# Side-chain substitutions in a minibinder for tubulin-specific chaperone A

A phenylalanine near the C-terminus of tubulin-specific chaperone A, from Dictyosteliales, marks a helical surface where hydrophobic side chains lie among small polar and acidic ones. A 68-residue minibinder faces this site with its first two helices.

Target sequence: MVLDTKRSLKIKIDALKRLEKDYMLYKKEEQLQIENVERFKADETKDIYDVKKQIEILDENKTMIIDSVSRVTAFLVQFSEFLEEHKNEDDGSEIWKDSYDIIDQISTKFLGE

Starting binder: SESEVGLTTKYVRELVNALPSMTPNQRKIMQKTLMESIAILQKRAKKMGKDGESDLSQLAEVKGRVYQ

Predicted structure:
């Protein structure tokens, strides 16, 4: 069976949406852990080691965010290249419009953050 | 509206601008992806002829900053 371009576009759209969702979840976890570090700093029952451990967890979370951004970036660029390589197959159908739209939406969103 | 190459080049430039705020381990992760992405974008912008010249100029500048 020959994989056609439209099937590939759908797979790539779904993959990019998953990568964006992963990024959003890590960003949410980062905010919660920031608040948790501040809570530990203010807690008289927590010593410096307790606070340091929470800061280490926050650093790990920030690394996961960077990894998720790197994955979105690699995929976004490869998807854009795939669209350019196959642009002569663009028949104006919804899947082609959706492909251009998601690249624009994600590129703009990450620039605004 | 802006071309996909233009938007993607701008996106990559902002990530390079953010490298100094990262830890060494985080920079290592991002730098690998940025160099690969810049290479892909340069190839595509070159195929665009005149329409890609601004992006090629920006990508050359950005590439030089990845490992500063």

Every structure and binding outcome here is computed rather than measured. Each variant is compared with the parent sequence, meaning the best design up to that point.

## L41Y

Binder Leu41, in helix 2, rests against target Val77. L41Y yields a much looser predicted binder, with no reliable pose. The space beside Val77 may be too tight for an aromatic ring.

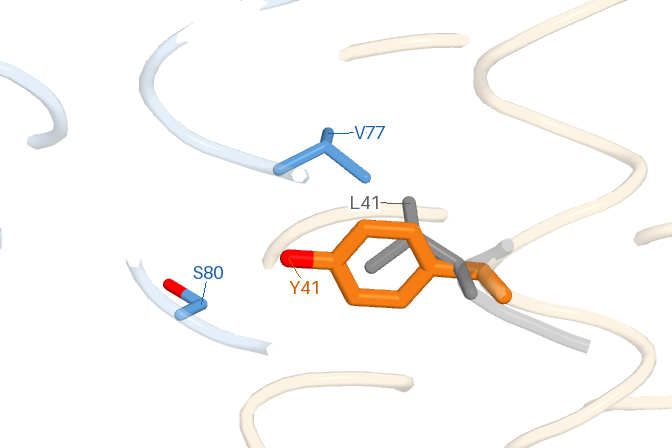
L41Y near target Val77 and Ser80, with the old side chain gray, the new one orange and target residues blue. Each close-up shows one of several predicted models, with close polar atoms joined by dashes; a bond that most other predictions lack is treated as absent in the text.

## Q26K

Binder Gln26, in helix 2, hydrogen-bonds to target Thr63 and touches Ile66. The thing to know about Q26K is that it greatly weakens the predicted interaction. No convincing complex emerges, perhaps because lysine cannot reproduce the neutral amide's hydrogen bonding.

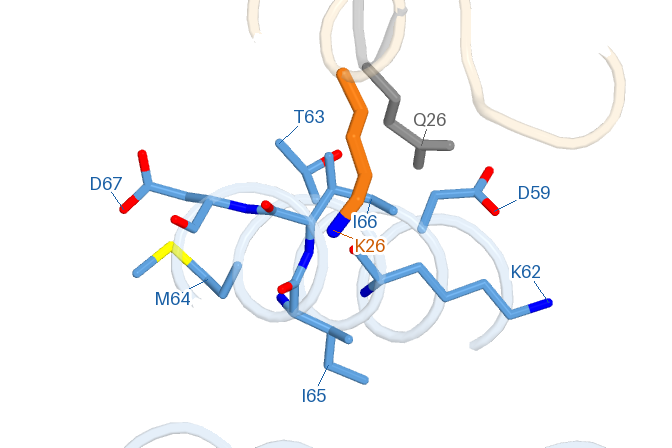
Q26K, overlaid on the parent's pose, near target Thr63 and Ile66.

## Y11H

Binder Tyr11, in helix 1, hydrogen-bonds to target Thr73 and lies against Leu76, Phe110 and Leu111. Under Y11H, predicted binding is far worse. The binder's placement is uncertain, but a more polar ring probably suits this hydrophobic patch poorly.

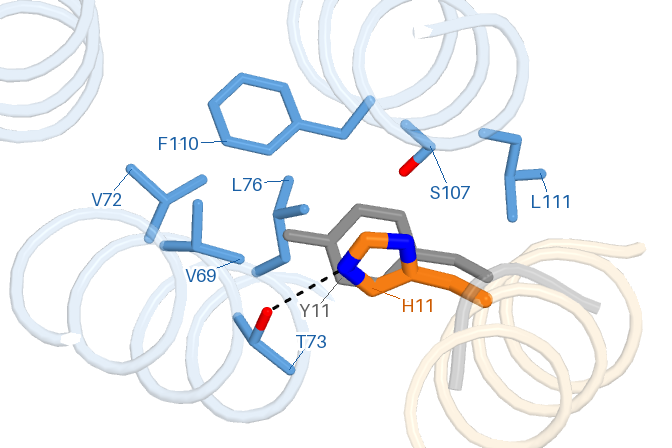
Y11H among target Thr73, Leu76, Phe110 and Leu111.

## Y11N

Asparagine replaces the same tyrosine beside target Thr73 and Phe110. The modelled interaction with the Y11N variant suffers badly, leaving no dependable pose. A short amide presumably offers these neighbours too little nonpolar surface.

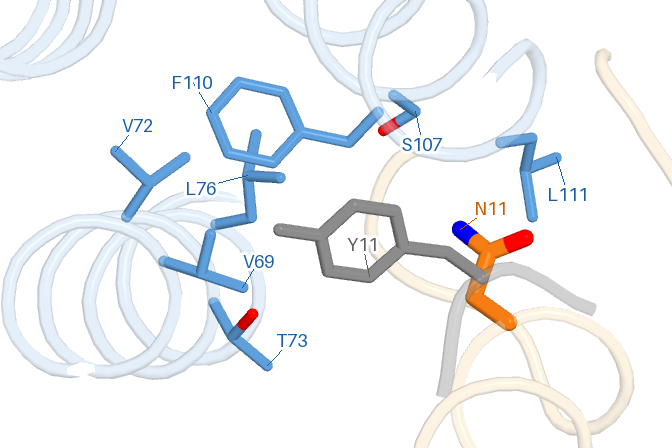
Y11N among target Thr73, Leu76, Phe110 and Leu111.

## N25K

Binder Asn25, in helix 2, only grazes target Thr63. After N25K, the design is predicted to bind tighter. Lys25 settles against Thr63 and forms a salt bridge with target Glu60, suggesting that both length and charge help. N25K joins the parent sequence.

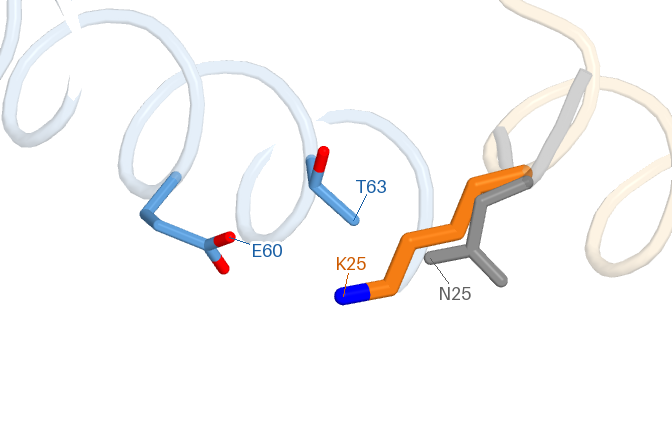
N25K beside target Glu60 and Thr63.

## S37Q and R44M

In binder helix 2, Ser37 touches target Val77, while Arg44 meets target Glu84 and forms a salt bridge with Glu81. Together, S37Q and R44M yield a looser predicted binder.

Gln37 contacts target Ala74 and Val77, and Met44 contacts target Ser80 and Glu81. Binder Thr33 and Ile40 lose touch with Ala74 and Glu81, respectively. The missing salt bridge is a plausible cause, though either substitution could contribute.

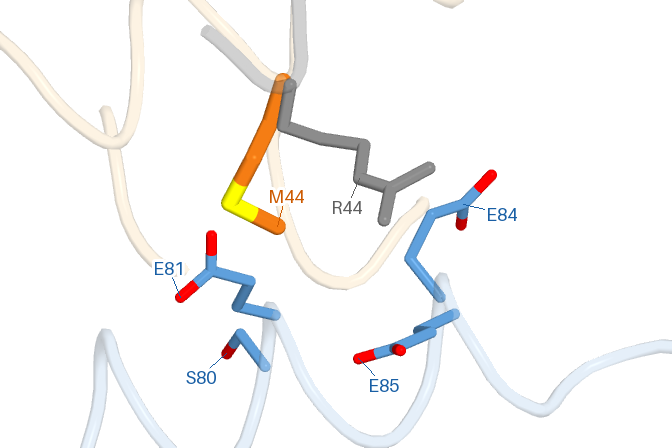
R44M near target Ser80, Glu81 and Glu84.

## T33Y

Binder Thr33, in helix 2, nestles among target Ser70, Thr73 and Ala74. T33Y sharply weakens the computed interaction, and no clear pose results. Such small neighbours let helices approach closely, probably leaving no room for tyrosine.

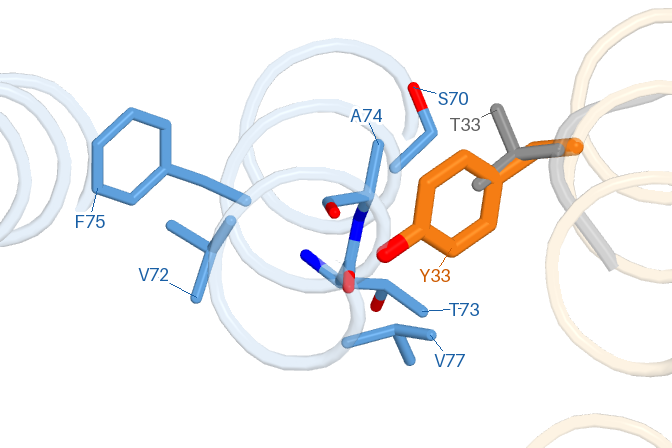
T33Y, overlaid on the parent's pose, near target Ser70, Thr73 and Ala74.

## Y11G and T33H

Binder Tyr11 and Thr33 both touch target Thr73, from different helices. Under Y11G and T33H, predicted binding is far worse, and the arrangement is unresolved. Glycine may leave a hydrophobic gap and histidine may crowd its neighbours, but their effects cannot be separated.

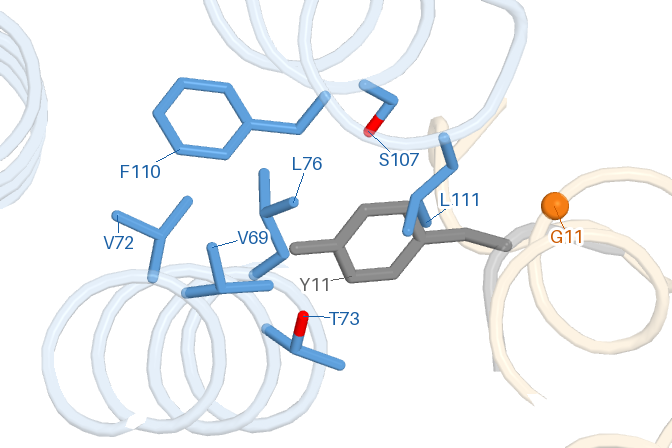
Y11G among target Thr73, Leu76, Phe110 and Leu111.

## M30Y

Binder Met30, in helix 2, lies across target Ile66, Val69 and Ser70. The predicted interaction with the M30Y variant suffers severely, with no trustworthy pose. A rigid ring may be unable to follow the surface as methionine does.

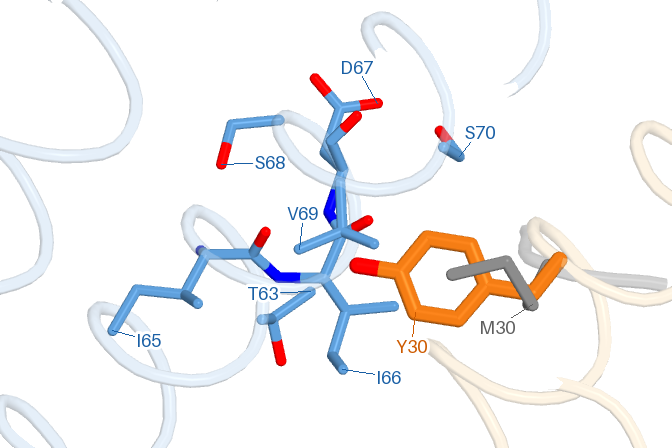
M30Y, overlaid on the parent's pose, near target Ile66, Val69 and Ser70.

## M22V

Binder Met22 reaches target Ile66 from the loop between the helices. After M22V, the design is expected to bind much more loosely. It cannot be placed reliably, and short, branched valine may simply fail to reach Ile66.

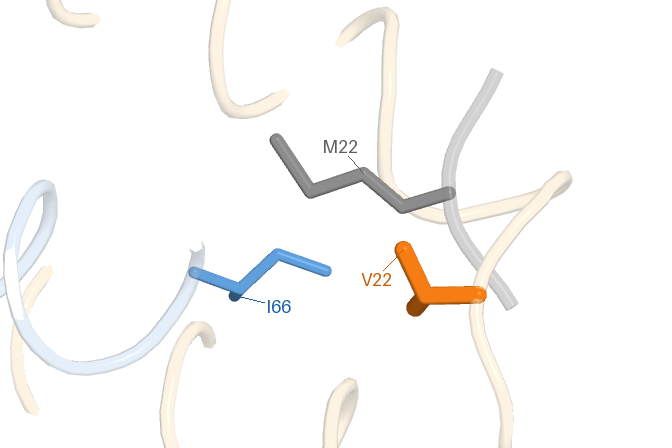
M22V beside target Ile66.

## K25N and S37K

Binder Lys25 pairs with target Glu60, and binder Ser37 touches target Val77. Applying K25N and S37K yields a far looser predicted binder without a settled pose. The reversion gives up a favorable lysine, while Lys37 may add unwelcome bulk and charge beside Val77.

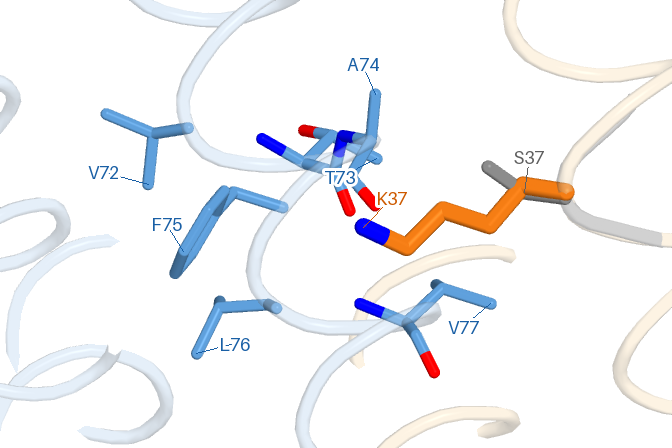
S37K, overlaid on the parent's pose, near target Thr73, Ala74 and Val77.

## T8S and R44N

Binder Thr8, in helix 1, touches target Val77 and hydrogen-bonds to Ser80; binder Arg44 spans target Glu81 and Glu84. T8S with R44N greatly weakens the modelled interaction.

Ser8 merely brushes Ser80, and Asn44 touches Glu81 without a salt bridge. Losing threonine's methyl group and arginine's charge could both matter.

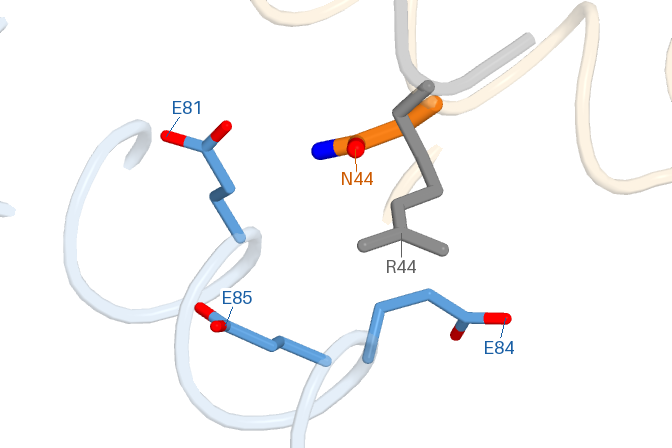
R44N near target Glu81, Glu84 and Glu85.

## I40W

Binder Ile40, in helix 2, sits against target Val77 and Glu81. Under I40W, computed binding is far worse. No credible pose is found, and tryptophan is probably too large here.

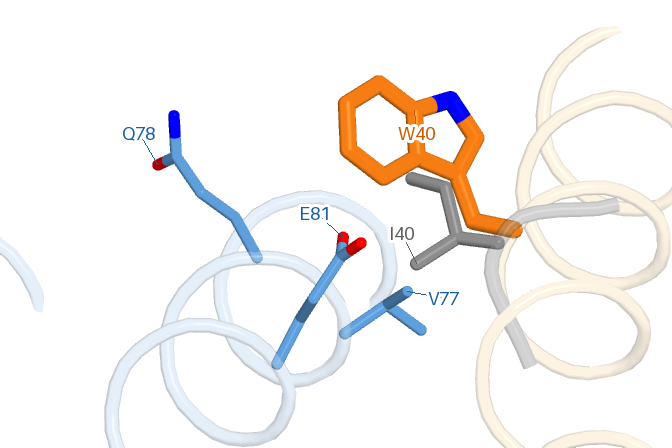
I40W near target Val77, Gln78 and Glu81.

## V5R

Binder Val5, in helix 1, makes only glancing contact with target Glu84. The predicted interaction with the V5R variant suffers. Arg5 engages Glu84 no better, and binder Arg44 loses its salt bridge to target Glu81. The added charge may disturb that existing pair.

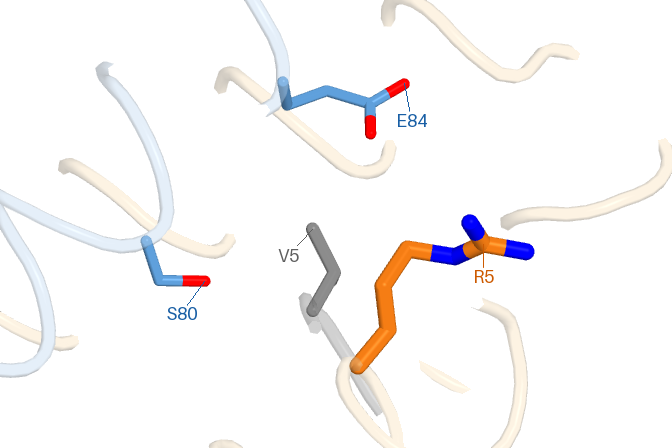
V5R near target Ser80 and Glu84.

## Y11H and S37N

Binder Tyr11 contacts target Thr73, Leu76, Phe110 and Leu111, while binder Ser37 meets target Val77. After Y11H and S37N, much looser binding is expected.

His11 keeps the hydrogen bond to Thr73 but loses Leu76, and Asn37 still touches Val77. Binder Arg44 loses its salt bridge to target Glu81 and its contact with Glu84. Since Y11H also fares badly alone, the hydrogen bond seems unable to compensate for a less hydrophobic side chain.

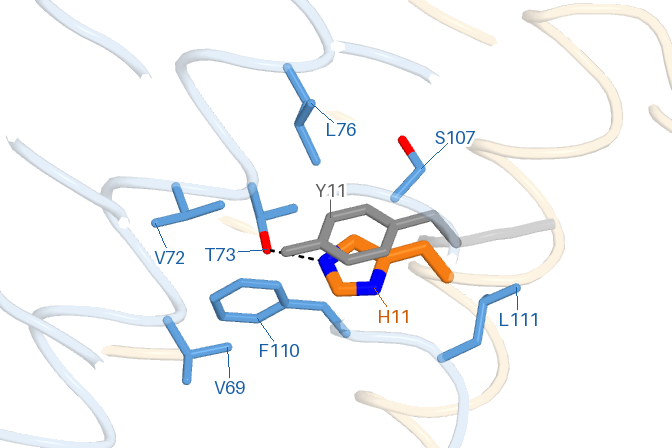
Y11H among target Thr73, Leu76, Phe110 and Leu111.

## Y11L

Leucine replaces binder Tyr11, with its hydrogen bond to target Thr73 and its contacts around Phe110. Y11L yields a much tighter predicted binder.

Leu11 touches Thr73 and Phe110 without a hydrogen bond. Binder Glu4 gains contact with target Ile103 but approaches the like-charged Asp104. Binder Thr8 reaches target Leu76, while binder Thr33 loses Thr73.

Set beside histidine and asparagine, leucine suggests that nonpolar character matters more here than hydrogen bonding. Being smaller than tyrosine, it may also let helix 1 settle better. Y11L joins N25K in the parent sequence.

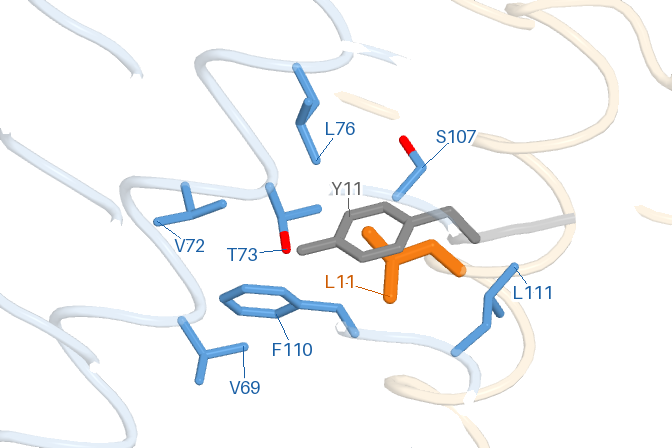
Y11L among target Thr73, Leu76, Phe110 and Leu111.

## T8L and E14K

In binder helix 1, Thr8 now touches target Leu76 and Val77, while Glu14 scarcely reaches target Leu111. The thing to know about T8L with E14K is that the pair strengthens the predicted interaction.

Leu8 keeps the same neighbours. Lys14 lies against Leu111 and hydrogen-bonds to the target backbone at Phe110, Leu111 and Glu113. Binder Glu4 leaves target Asp104 and hydrogen-bonds to Ser80. Binder Leu7 gains Leu111, and target Thr73 trades contact with binder Leu11 for binder Thr33.

Lysine plausibly suits the exposed carbonyls at the target helix's end, and leucine its nonpolar neighbours, but neither can be credited alone. Both are carried forward.

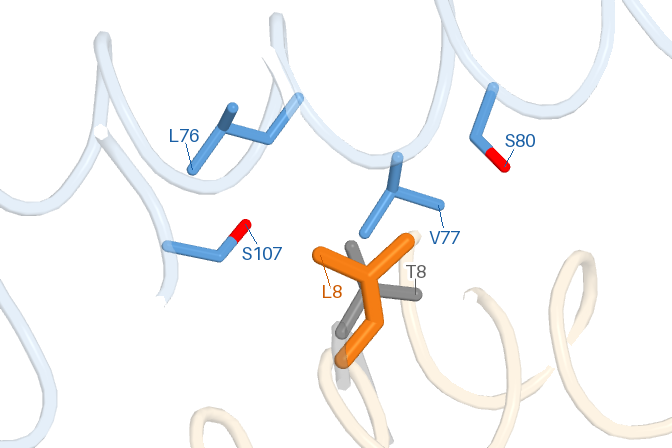
T8L near target Leu76, Val77 and Ser80.

## The resulting design

The best design carries T8L, Y11L, E14K and N25K. It is predicted to bind far better than the start, with a confidently modelled interface.

Final sequence: SESEVGLLTKLVRKLVNALPSMTPKQRKIMQKTLMESIAILQKRAKKMGKDGESDLSQLAEVKGRVYQ

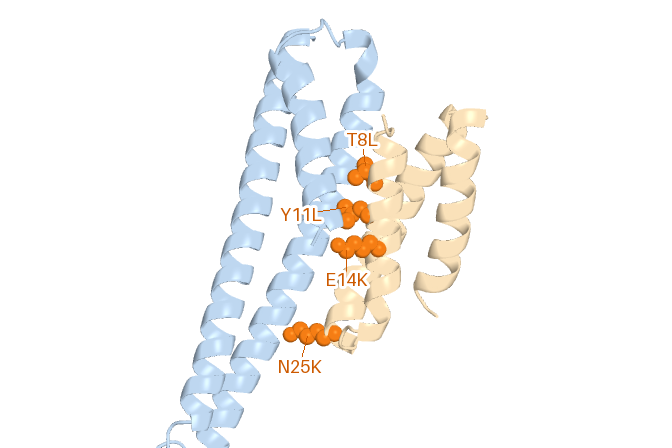
The final complex, with the target pale blue, the binder pale orange and side chains that differ from the start as orange spheres.

## What this target wants from a binder

On binder helix 1, the predictions favor leucine at position 11, against target Phe110 and Leu111. They also favor, as a pair, Leu8 beside target Leu76 and Val77 and Lys14 at the target's C-terminal backbone.

Along the binder's loop and helix 2, they favor flexible Met22 and Met30 around target Ile66, the Gln26 amide at target Thr63, and aliphatic Ile40 and Leu41 at target Val77. Binder position 33 appears best kept small. Positive charges suit both ends of this helix, with Lys25 facing target Glu60 and Arg44 facing target Glu81. The case for keeping binder Arg44, like the small Ser37, rests on paired substitutions.

The predictions disfavor aromatic replacements at binder positions 30, 33, 40 and 41, smaller polar residues at 11, valine at 22, and positive charge at 5 or 26. Even on this acidic target, an added charge seems useful only where it reaches a partner.